# Substitutions in a minibinder against signal peptidase I

The target is signal peptidase I from Actinomycetes, possibly just one domain of it.

Target sequence: MTVARVAGALLATSIAAGWWLHRRFVVVTVLGESMVPTFAHGDRVLVRRVRLARARAGDVVVAAWGVPEPGGPFPRTIEKPTPGRPSTLAPWMVKRLVAGPGDAVPEVVRPTVPDREVPPGRFLLLGDNVAASADSRVRGYAHAEYLLGVVVSRLPR

Starting binder sequence: DDDDEEDLKIFIIFLQIHAKLMAEIAYALGHGKISEEEYKILKKLLKDWKKGIILLFKLVFDDDFSDEFFKLLGLSDDDDDDDDDDDDD

The predicted pose of the binder on its target:
């Protein structure tokens, strides 16, 4: 029957739309003080999963300095690298993207990287709280393959 | 990039499904398979579903991009048949 067919199609596409949203967004808990006063420890934020091309200077992003732990960012941080064998897993972090490909390298990062402009596939991260942030001032470039996404809103506690 | 292209394709597929279902209920009405009353209910349901899909697209992309994209395609909240109930002031 036409009614049953339409109802079935709407149900199926609504389930697909819900799955699509679930894959596109992730909730992340901010840990540490590196983004104070913008975000405090324990703040929950909604992150839209995007590639670097969709991120802009000024966005707050979730990224890792190296191959991140499986399953994406979680409320807890893995902080125990194995000293005898280098850890290949890096914790997820929340920082401000201050420069992307083609942008000028900020003066505070310039001693750490060789380029005047950010090369393709690279971006620079700073915490909003200078005193509490270990970021591109020390680490240099973050890599596009380890970008999870952009923070789009703060969630109620 | 690839994630944005995939999301645009998903959205286009949803719009194509909507257009196909609208054509199907119009065909069913024209061949006496559904009543005019059933057609009105299904048409309203499909319009509401489309509004929901448009809202989901705006959640996936920022509002500025979504509004510009919909204007270029001729799709906006104002262009839907939301005023089927013309209430006098």
């Amino acid at each position: 029957m036409t009614v049953a067919r339409v109802a079935g199609a709407l149900l199926a596409t609504s389930i697909a739309a819900g799955w699509w949203l679930h894959r596109r967004f992730v909730v992340v808990t901010v840990l540490g003080e590196s983004m104070v006063p913008t975000f405090a420890h324990g703040d929950r934020v909604l992150v839209r999963r995007v590639r670097l091309a969709r991120a802009r200077a000024g966005d707050v992003v979730v990224a890792a300095w190296g191959v991140p732990e499986p399953g994406g960012p979680f409320p807890r941080t893995i902080e125990k690298p194995t000293p005898g064998r280098p850890s290949t897993l890096a914790p997820w972090m929340v920082k401000r993207l201050v420069a992307g490909p083609g942008d000028a390298v900020p003066e505070v990062v310039r001693p750490t990287v060789p380029d005047r402009e950010v090369p393709p596939g690279r971006f620079l991260l700073l915490g909003d709280n200078v005193a509490a942030s270990a970021d591109s001032r020390v680490r240099g470039y973050a890599h596009a393959e380890y970008l999870l996404g952009v923070v789009v809103s703060r969630l109620p506690r | 990039d690839d994630d944005d292209e995939e999301d645009l394709k998903i959205f286009i597929i949803f719009l194509q499904i909507h257009a196909k279902l609208m054509a199907e209920i119009a065909y069913a009405l024209g061949h006496g398979k559904i009543s005019e009353e059933e057609y009105k209910i299904l048409k309203k349901l499909l319009k509401d579903w489309k509004k929901g899909i448009i809202l989901l697209f705006k959640l996936v992309f920022d509002d500025d991009f979504s509004d510009e994209f919909f204007k270029l395609l001729g799709l906006s909240d104002d262009d839907d048949d939301d005023d089927d109930d013309d209430d006098d002031d």

Every structure and binding outcome described here was predicted by computation, and none was measured.

## Step 1: Asp4 to Arg

Changing Asp4 to Arg, in the binder's first helix, gave a design that ranked better than the start. Asp4 had formed a salt bridge with the target's Arg54, whereas Arg4 made no lasting contact. The binder shifted, and its Asp3 left target Arg51 to pair with Arg54. Binder Asp7 gained a salt bridge to target Arg48, while giving up a hydrogen bond to Trp20 and its packing against Arg24.

The benefit probably came from this rearrangement of the neighboring aspartates. The variant became the running best.

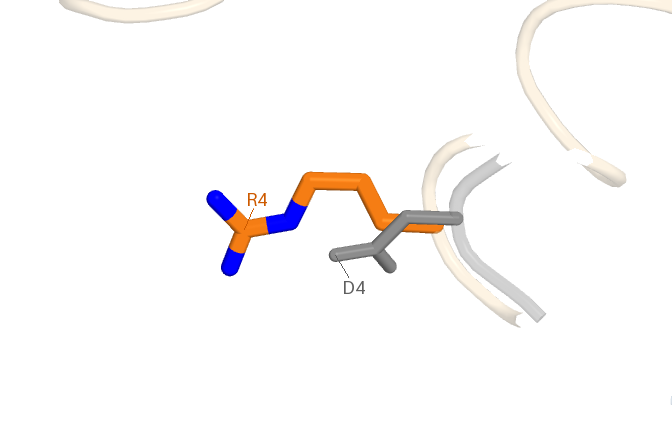
Asp4 to Arg, with the old binder laid onto the new pose, the old side chain gray and the new one orange; target residues, blue in these close-ups, are too distant to appear here. Each close-up shows one of several predicted models, with close polar atoms joined by dashes; the text follows the consensus of the predictions, so the two can differ.

## Step 2: Asp7 to Thr and Phe14 to Tyr

Asp7 to Thr and Phe14 to Tyr, both in the first helix, together ranked far worse, and the binder could not be placed reliably. Asp7 had rested on the target's Trp20 and paired with Arg24 and Arg48, while Phe14 had lain against target Thr13 and Ala17. Threonine has no charge for those salt bridges, and tyrosine adds a polar hydroxyl to a largely nonpolar contact. Either could have been responsible, and both were dropped.

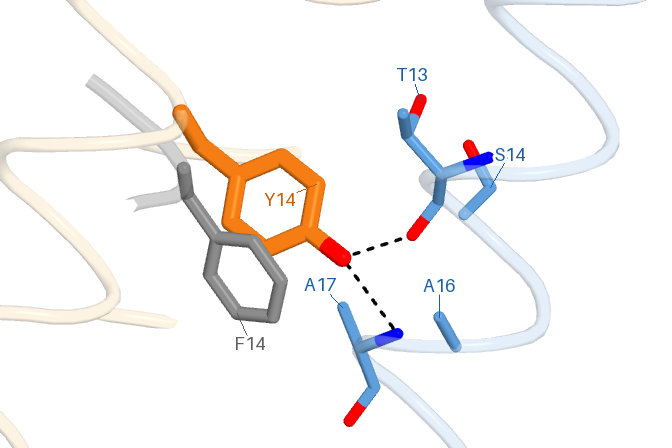
Phe14 to Tyr, with target Thr13, Ser14, Ala16 and Ala17.

## Step 3: Asp3 to Trp, Ile10 to Leu and Leu46 to Phe

The combination of Asp3 to Trp, Ile10 to Leu and Leu46 to Phe was predicted to be severely damaging. No dependable pose emerged, so only the old contacts offered clues. Binder Asp3 had formed salt bridges with target Arg24 and Arg54, which tryptophan cannot do. Ile10 had touched the target's Trp20, and Leu46, in the binder's second helix, had touched target Leu10. Reshaping those two side chains may also have spoiled the fit. The running best stood.

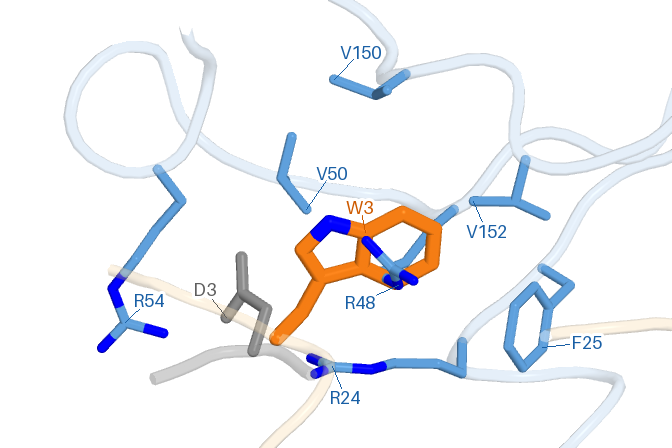
Asp3 to Trp, laid onto the earlier pose, near target Arg24, Arg48, Val50 and Arg54.

## Step 4: Asp7 to Leu, Leu42 to Phe and Trp49 to Val

With Asp7 to Leu, Leu42 to Phe and Trp49 to Val, the design ranked far worse and was discarded. Its position on the target was uncertain. Leucine removed the charge that binder Asp7 had offered to target Arg24 and Arg48. In the second helix, phenylalanine added bulk where Leu42 had met target Val3 and Val6. Trp49 had covered the target's Leu10 and Thr13 and hydrogen-bonded to Ser14, and valine has neither that reach nor a side-chain donor. The effects could not be separated.

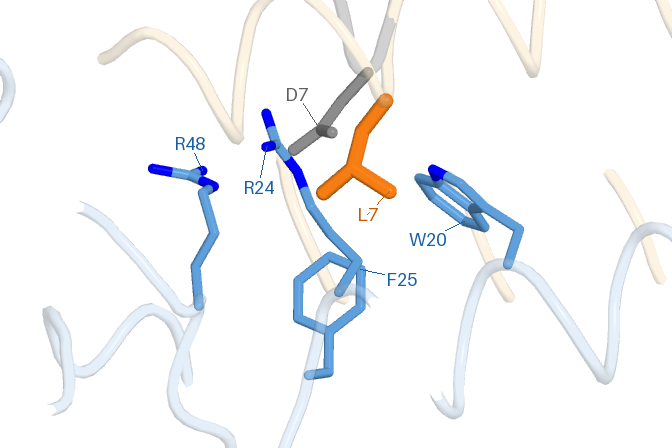
Asp7 to Leu, laid onto the earlier pose, near target Trp20, Arg24, Phe25 and Arg48.

## Step 5: Phe14 to Tyr

On its own, Phe14 to Tyr was computed to be highly unfavorable, again leaving no trustworthy pose. The binder's phenylalanine had sat against the small side chains of target Thr13 and Ala17, where an extra hydroxyl may find neither room nor a partner. This substitution could have accounted for the result of step 2, which left the effect of Thr7 unknown. Phe14 stayed.

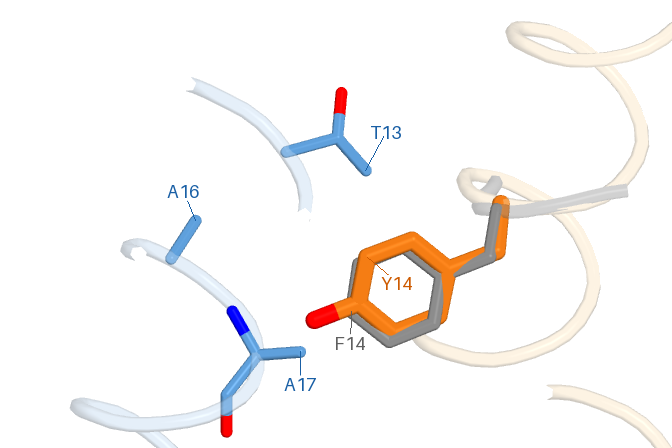
Phe14 to Tyr, laid onto the earlier pose, beside target Thr13, Ala16 and Ala17.

## Step 6: Asp3 to Tyr and Leu45 to Met

Pairing Asp3 to Tyr with Leu45 to Met was predicted to be advantageous. Binder Tyr3 gave up the aspartate's salt bridges and its backbone hydrogen bond to target Arg24, but still lay against Arg48, Val50 and Arg54. An aromatic ring can suit such a site by resting along arginine side chains. Binder Glu6 switched from target Arg24 to Arg48, and Asp7 also let go of Arg24.

In the second helix, the flexible Met45 touched target Leu10, as leucine had. Neither substitution could be credited alone, and both entered the running best.

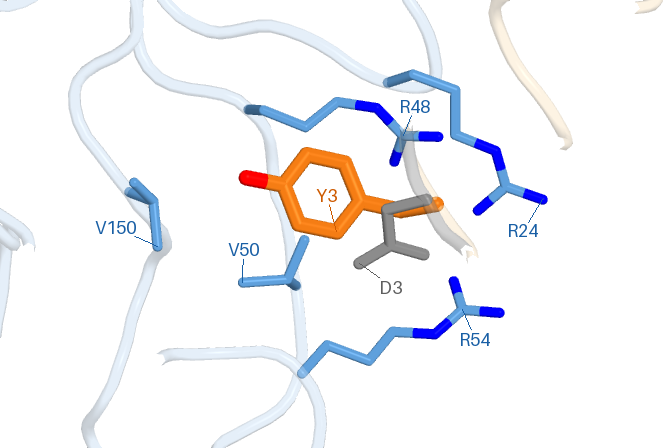
Asp3 to Tyr, among target Arg24, Arg48, Val50 and Arg54.

## Step 7: Tyr3 to Leu, Phe11 to Tyr and Leu59 to Thr

Tyr3 to Leu, Phe11 to Tyr and Leu59 to Thr ranked far worse as a set. All three binder positions lost contacts. Leu3 reached only Val50 of the tyrosine's target partners, and Tyr11 did not maintain the phenylalanine's contact with target Trp20. Leu59, in the second helix, had packed against the target's Leu46 and Leu155 and made a backbone hydrogen bond to Ser153. The smaller, more polar threonine kept none of this.

Gains elsewhere, including a salt bridge from binder Glu6 to target Arg24, apparently could not offset the lost packing. Nothing was carried forward.

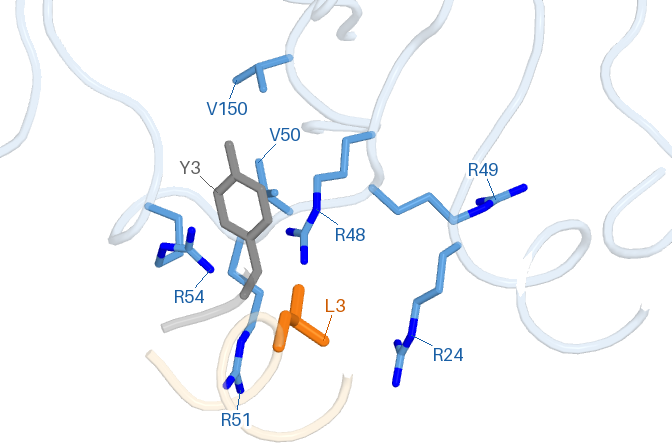
Tyr3 to Leu, with nearby target residues including Arg48, Val50 and Arg54.

## Step 8: Asp2 to Glu, Ile10 to Thr and Trp49 to Val

Making Asp2 to Glu, Ile10 to Thr and Trp49 to Val together was computed to be unfavorable. Binder Glu2 only grazed target Arg54, as Asp2 had, and Thr10 still met Trp20. The conspicuous loss was at binder position 49, where valine just brushed target Leu10 and no longer reached Thr13 or Ser14. That made the missing tryptophan a plausible cause, though an unproven one. The running best was unchanged.

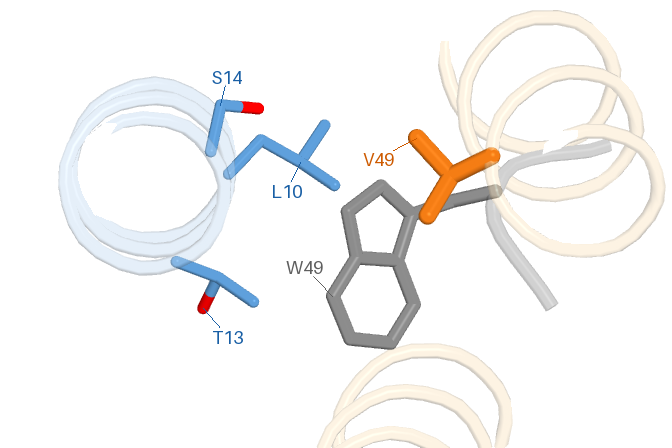
Trp49 to Val, opposite target Leu10, Thr13 and Ser14.

## Step 9: Tyr3 to Asp, Lys33 to Glu and Asp77 to Lys

A variant carrying Tyr3 to Asp, Lys33 to Glu and Asp77 to Lys ranked far worse and was set aside. Binder Asp3 exchanged the tyrosine's packing for salt bridges to target Arg24 and Arg54. The binder's Glu6 and Asp7 also paired with Arg24, although Glu6 lost Arg48. Glu33, in the loop between the binder's helices, gained a hydrogen bond to target Thr2, while position 77 in the acidic tail had no stable contact in either form. These mostly reasonable contacts did not explain so large a drop.

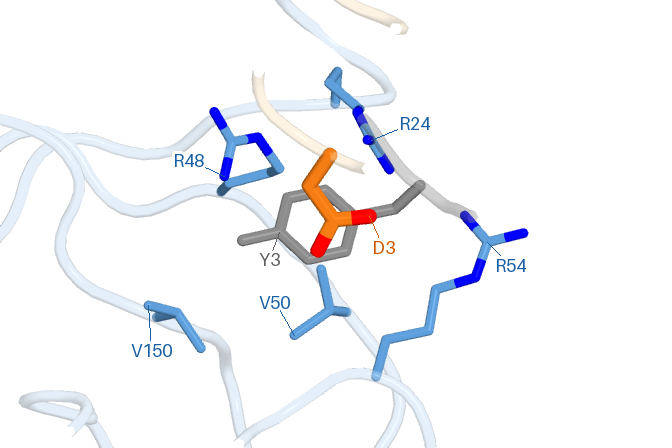
Tyr3 to Asp, near target Arg24, Arg48, Val50 and Arg54.

## Step 10: Asp2 to Glu

Asp2 to Glu, made alone at the start of the first helix, was predicted to be very damaging. Where the aspartate had hardly reached target Arg54, the longer glutamate formed a salt bridge with Arg51, and the pose shifted. Binder Tyr3 moved from target Arg48 and Arg54 to Arg24 and Arg49, and Glu6 lost its bridge to Arg48. The binder's Arg4 also ended up close to the like charge of target Arg54.

The new salt bridge seems to have cost a better arrangement, although Glu2 had not formed it in step 8. Asp2 was retained.

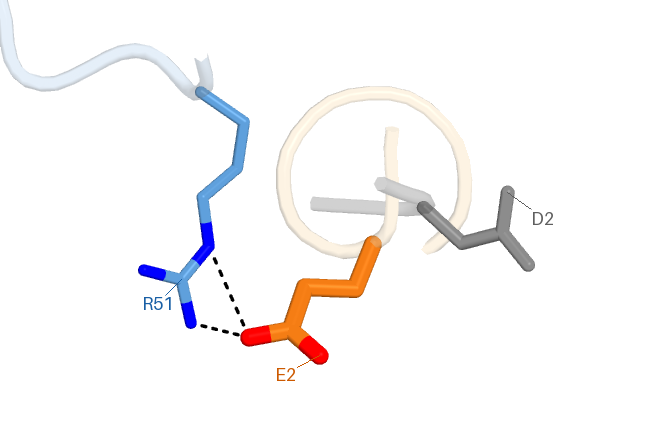
Asp2 to Glu beside target Arg51, with the old binder laid onto the new pose.

## Step 11: Tyr3 to Asp, Lys33 to Glu and Val60 to Ile

Tyr3 to Asp, Lys33 to Glu and Val60 to Ile together ranked worse, leaving the running best in place. Binder Asp3 again bridged target Arg24 and Arg54, Glu33 again hydrogen-bonded to Thr2, and Glu6 again lost Arg48. At the end of the second helix, Ile60 touched the target's Trp20 and Phe25, just as valine had. The contacts gave no clear cause, though suspicion fell on the two substitutions shared with step 9.

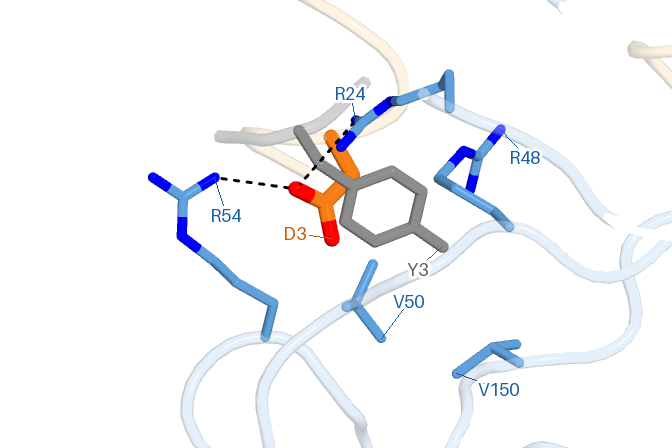
Tyr3 to Asp, with target Arg24, Arg48, Val50 and Arg54 around it.

## Step 12: Asp7 to Val, Ile10 to Phe and Leu56 to Ile

The trio of Asp7 to Val, Ile10 to Phe and Leu56 to Ile was computed to be strongly unfavorable, with no credible pose. Valine could not replace binder Asp7's salt bridge to target Arg48, and Phe10 may have crowded target Trp20. Ile56 changed the branching of a second-helix residue that had touched the target's Leu21. All three were rejected. Like the earlier replacements of Asp7, this one came with other substitutions, so the case for its charge was only suggestive.

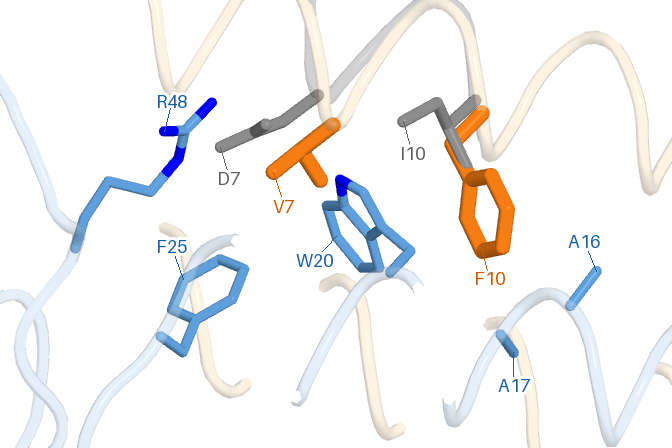
Asp7 to Val and Ile10 to Phe, laid onto the earlier pose, near target Ala16, Ala17, Trp20, Phe25 and Arg48.

## Step 13: Ile10 to Thr

Ile10 to Thr alone was predicted to be tolerated, ranking about level with the running best. Threonine branches at the same carbon as isoleucine and preserved the contact with target Trp20, so a compact side chain appeared sufficient here. This also pointed to the other two substitutions as the likelier trouble in step 8. With no gain, the binder kept Ile10.

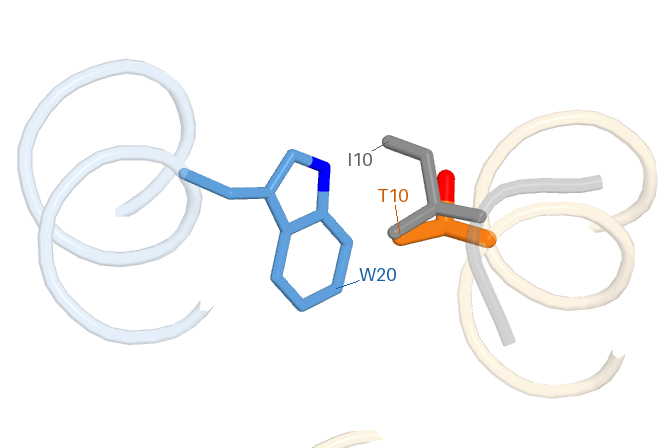
Ile10 to Thr, against target Trp20.

## Step 14: Tyr3 to Asp, Leu56 to Pro and Asp62 to Gly

Combining Tyr3 to Asp, Leu56 to Pro and Asp62 to Gly produced a design that ranked better and became the running best. Binder Asp3 formed salt bridges with target Arg24 and Arg54, packed against Arg48 and Arg54, and recovered its backbone hydrogen bond to Arg24. The binder's Glu6 traded target Arg48 for Arg24, which Asp7 also engaged.

Pro56 kept the leucine's contact with target Leu21, and binder Phe11 now reached Leu21 too. Position 62, just past the second helix, had no persistent contact before or after. Proline and glycine may have altered the local backbone, but no substitution was isolated. Since Asp3 had also appeared in steps 9 and 11, its value seemed to depend on the accompanying changes.

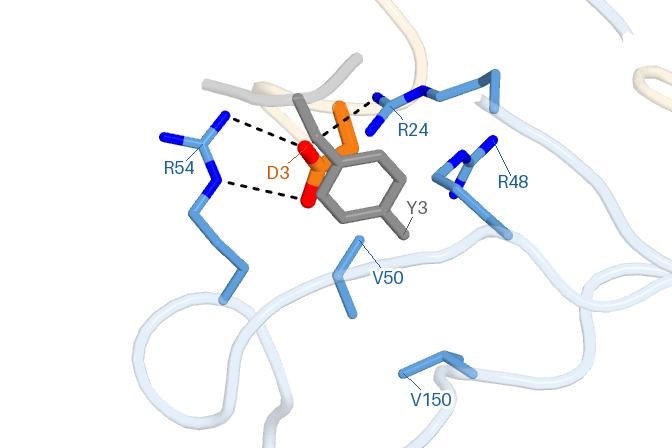
Tyr3 to Asp, facing target Arg24, Arg48, Val50 and Arg54.

## Step 15: Asp2 to Glu

In this background, Asp2 to Glu ranked about the same as the running best and was not adopted. Both binder side chains only skimmed target Arg54, and the Arg51 bridge of step 10 did not appear. Perhaps the salt bridges around Asp3 now held the helix in place.

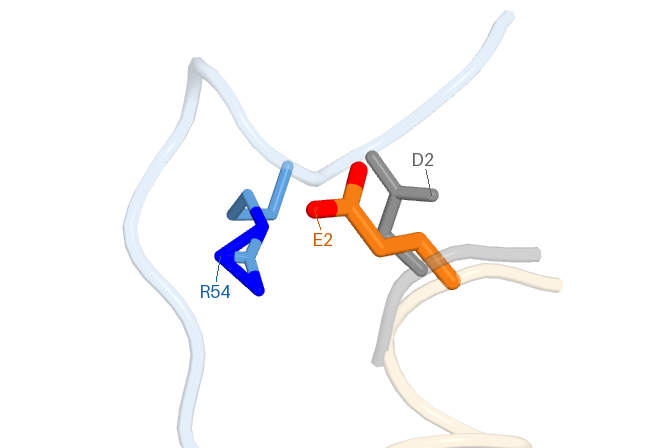
Asp2 to Glu, near target Arg54.

## The final design

The design from step 14 was the best overall. It ranked far better than the start and had a confidently predicted interface. It carried Asp4 to Arg, Leu45 to Met, Leu56 to Pro and Asp62 to Gly, with position 3 back at its original aspartate.

Final binder sequence: DDDREEDLKIFIIFLQIHAKLMAEIAYALGHGKISEEEYKILKKMLKDWKKGIILPFKLVFGDDFSDEFFKLLGLSDDDDDDDDDDDDD

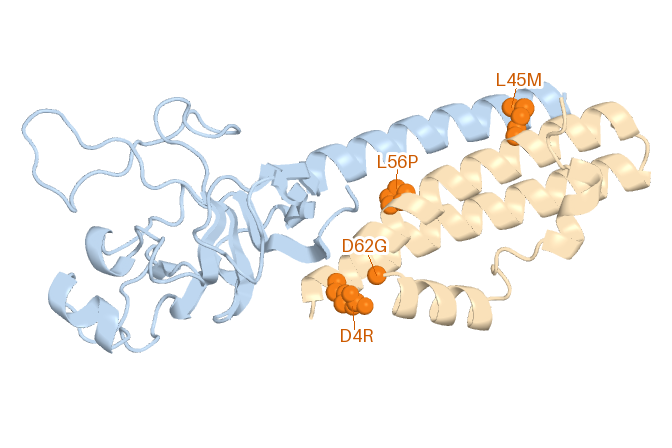
The final complex, with the target pale blue, the binder pale orange and the side chains that differ from the start as orange spheres.

## What this target wants from a binder

The predictions favor acidic side chains at binder positions 3, 6 and 7, facing the target's Arg24, Arg48 and Arg54. Tyrosine also served at position 3 in one background. Position 4 ranked better as arginine than as aspartate, despite losing its direct contact.

Along the target's helix, the models favor mostly nonpolar packing. Binder Phe14 has the clearest support, lying over target Thr13, Ala16 and Ala17. Phe11 and a compact isoleucine or threonine at position 10 meet target Trp20. The binder's Leu42 covers target Val3 and Val6, while Met45, Leu46 and Trp49 gather around target Leu10, with Trp49 also hydrogen-bonding to Ser14. Further along, binder Pro56, Leu59 and Val60 rest on target Leu21, Leu155 and Phe25, respectively. Support for these second-helix choices comes from contacts and combined substitutions.

The predictions argue most directly against tyrosine at binder position 14, and against glutamate at position 2 when it accompanies a shift toward target Arg51. More tentatively, they disfavor removing the charge of binder Asp7, shrinking Trp49, making Phe11 or Leu59 more polar, and placing glutamate at position 33.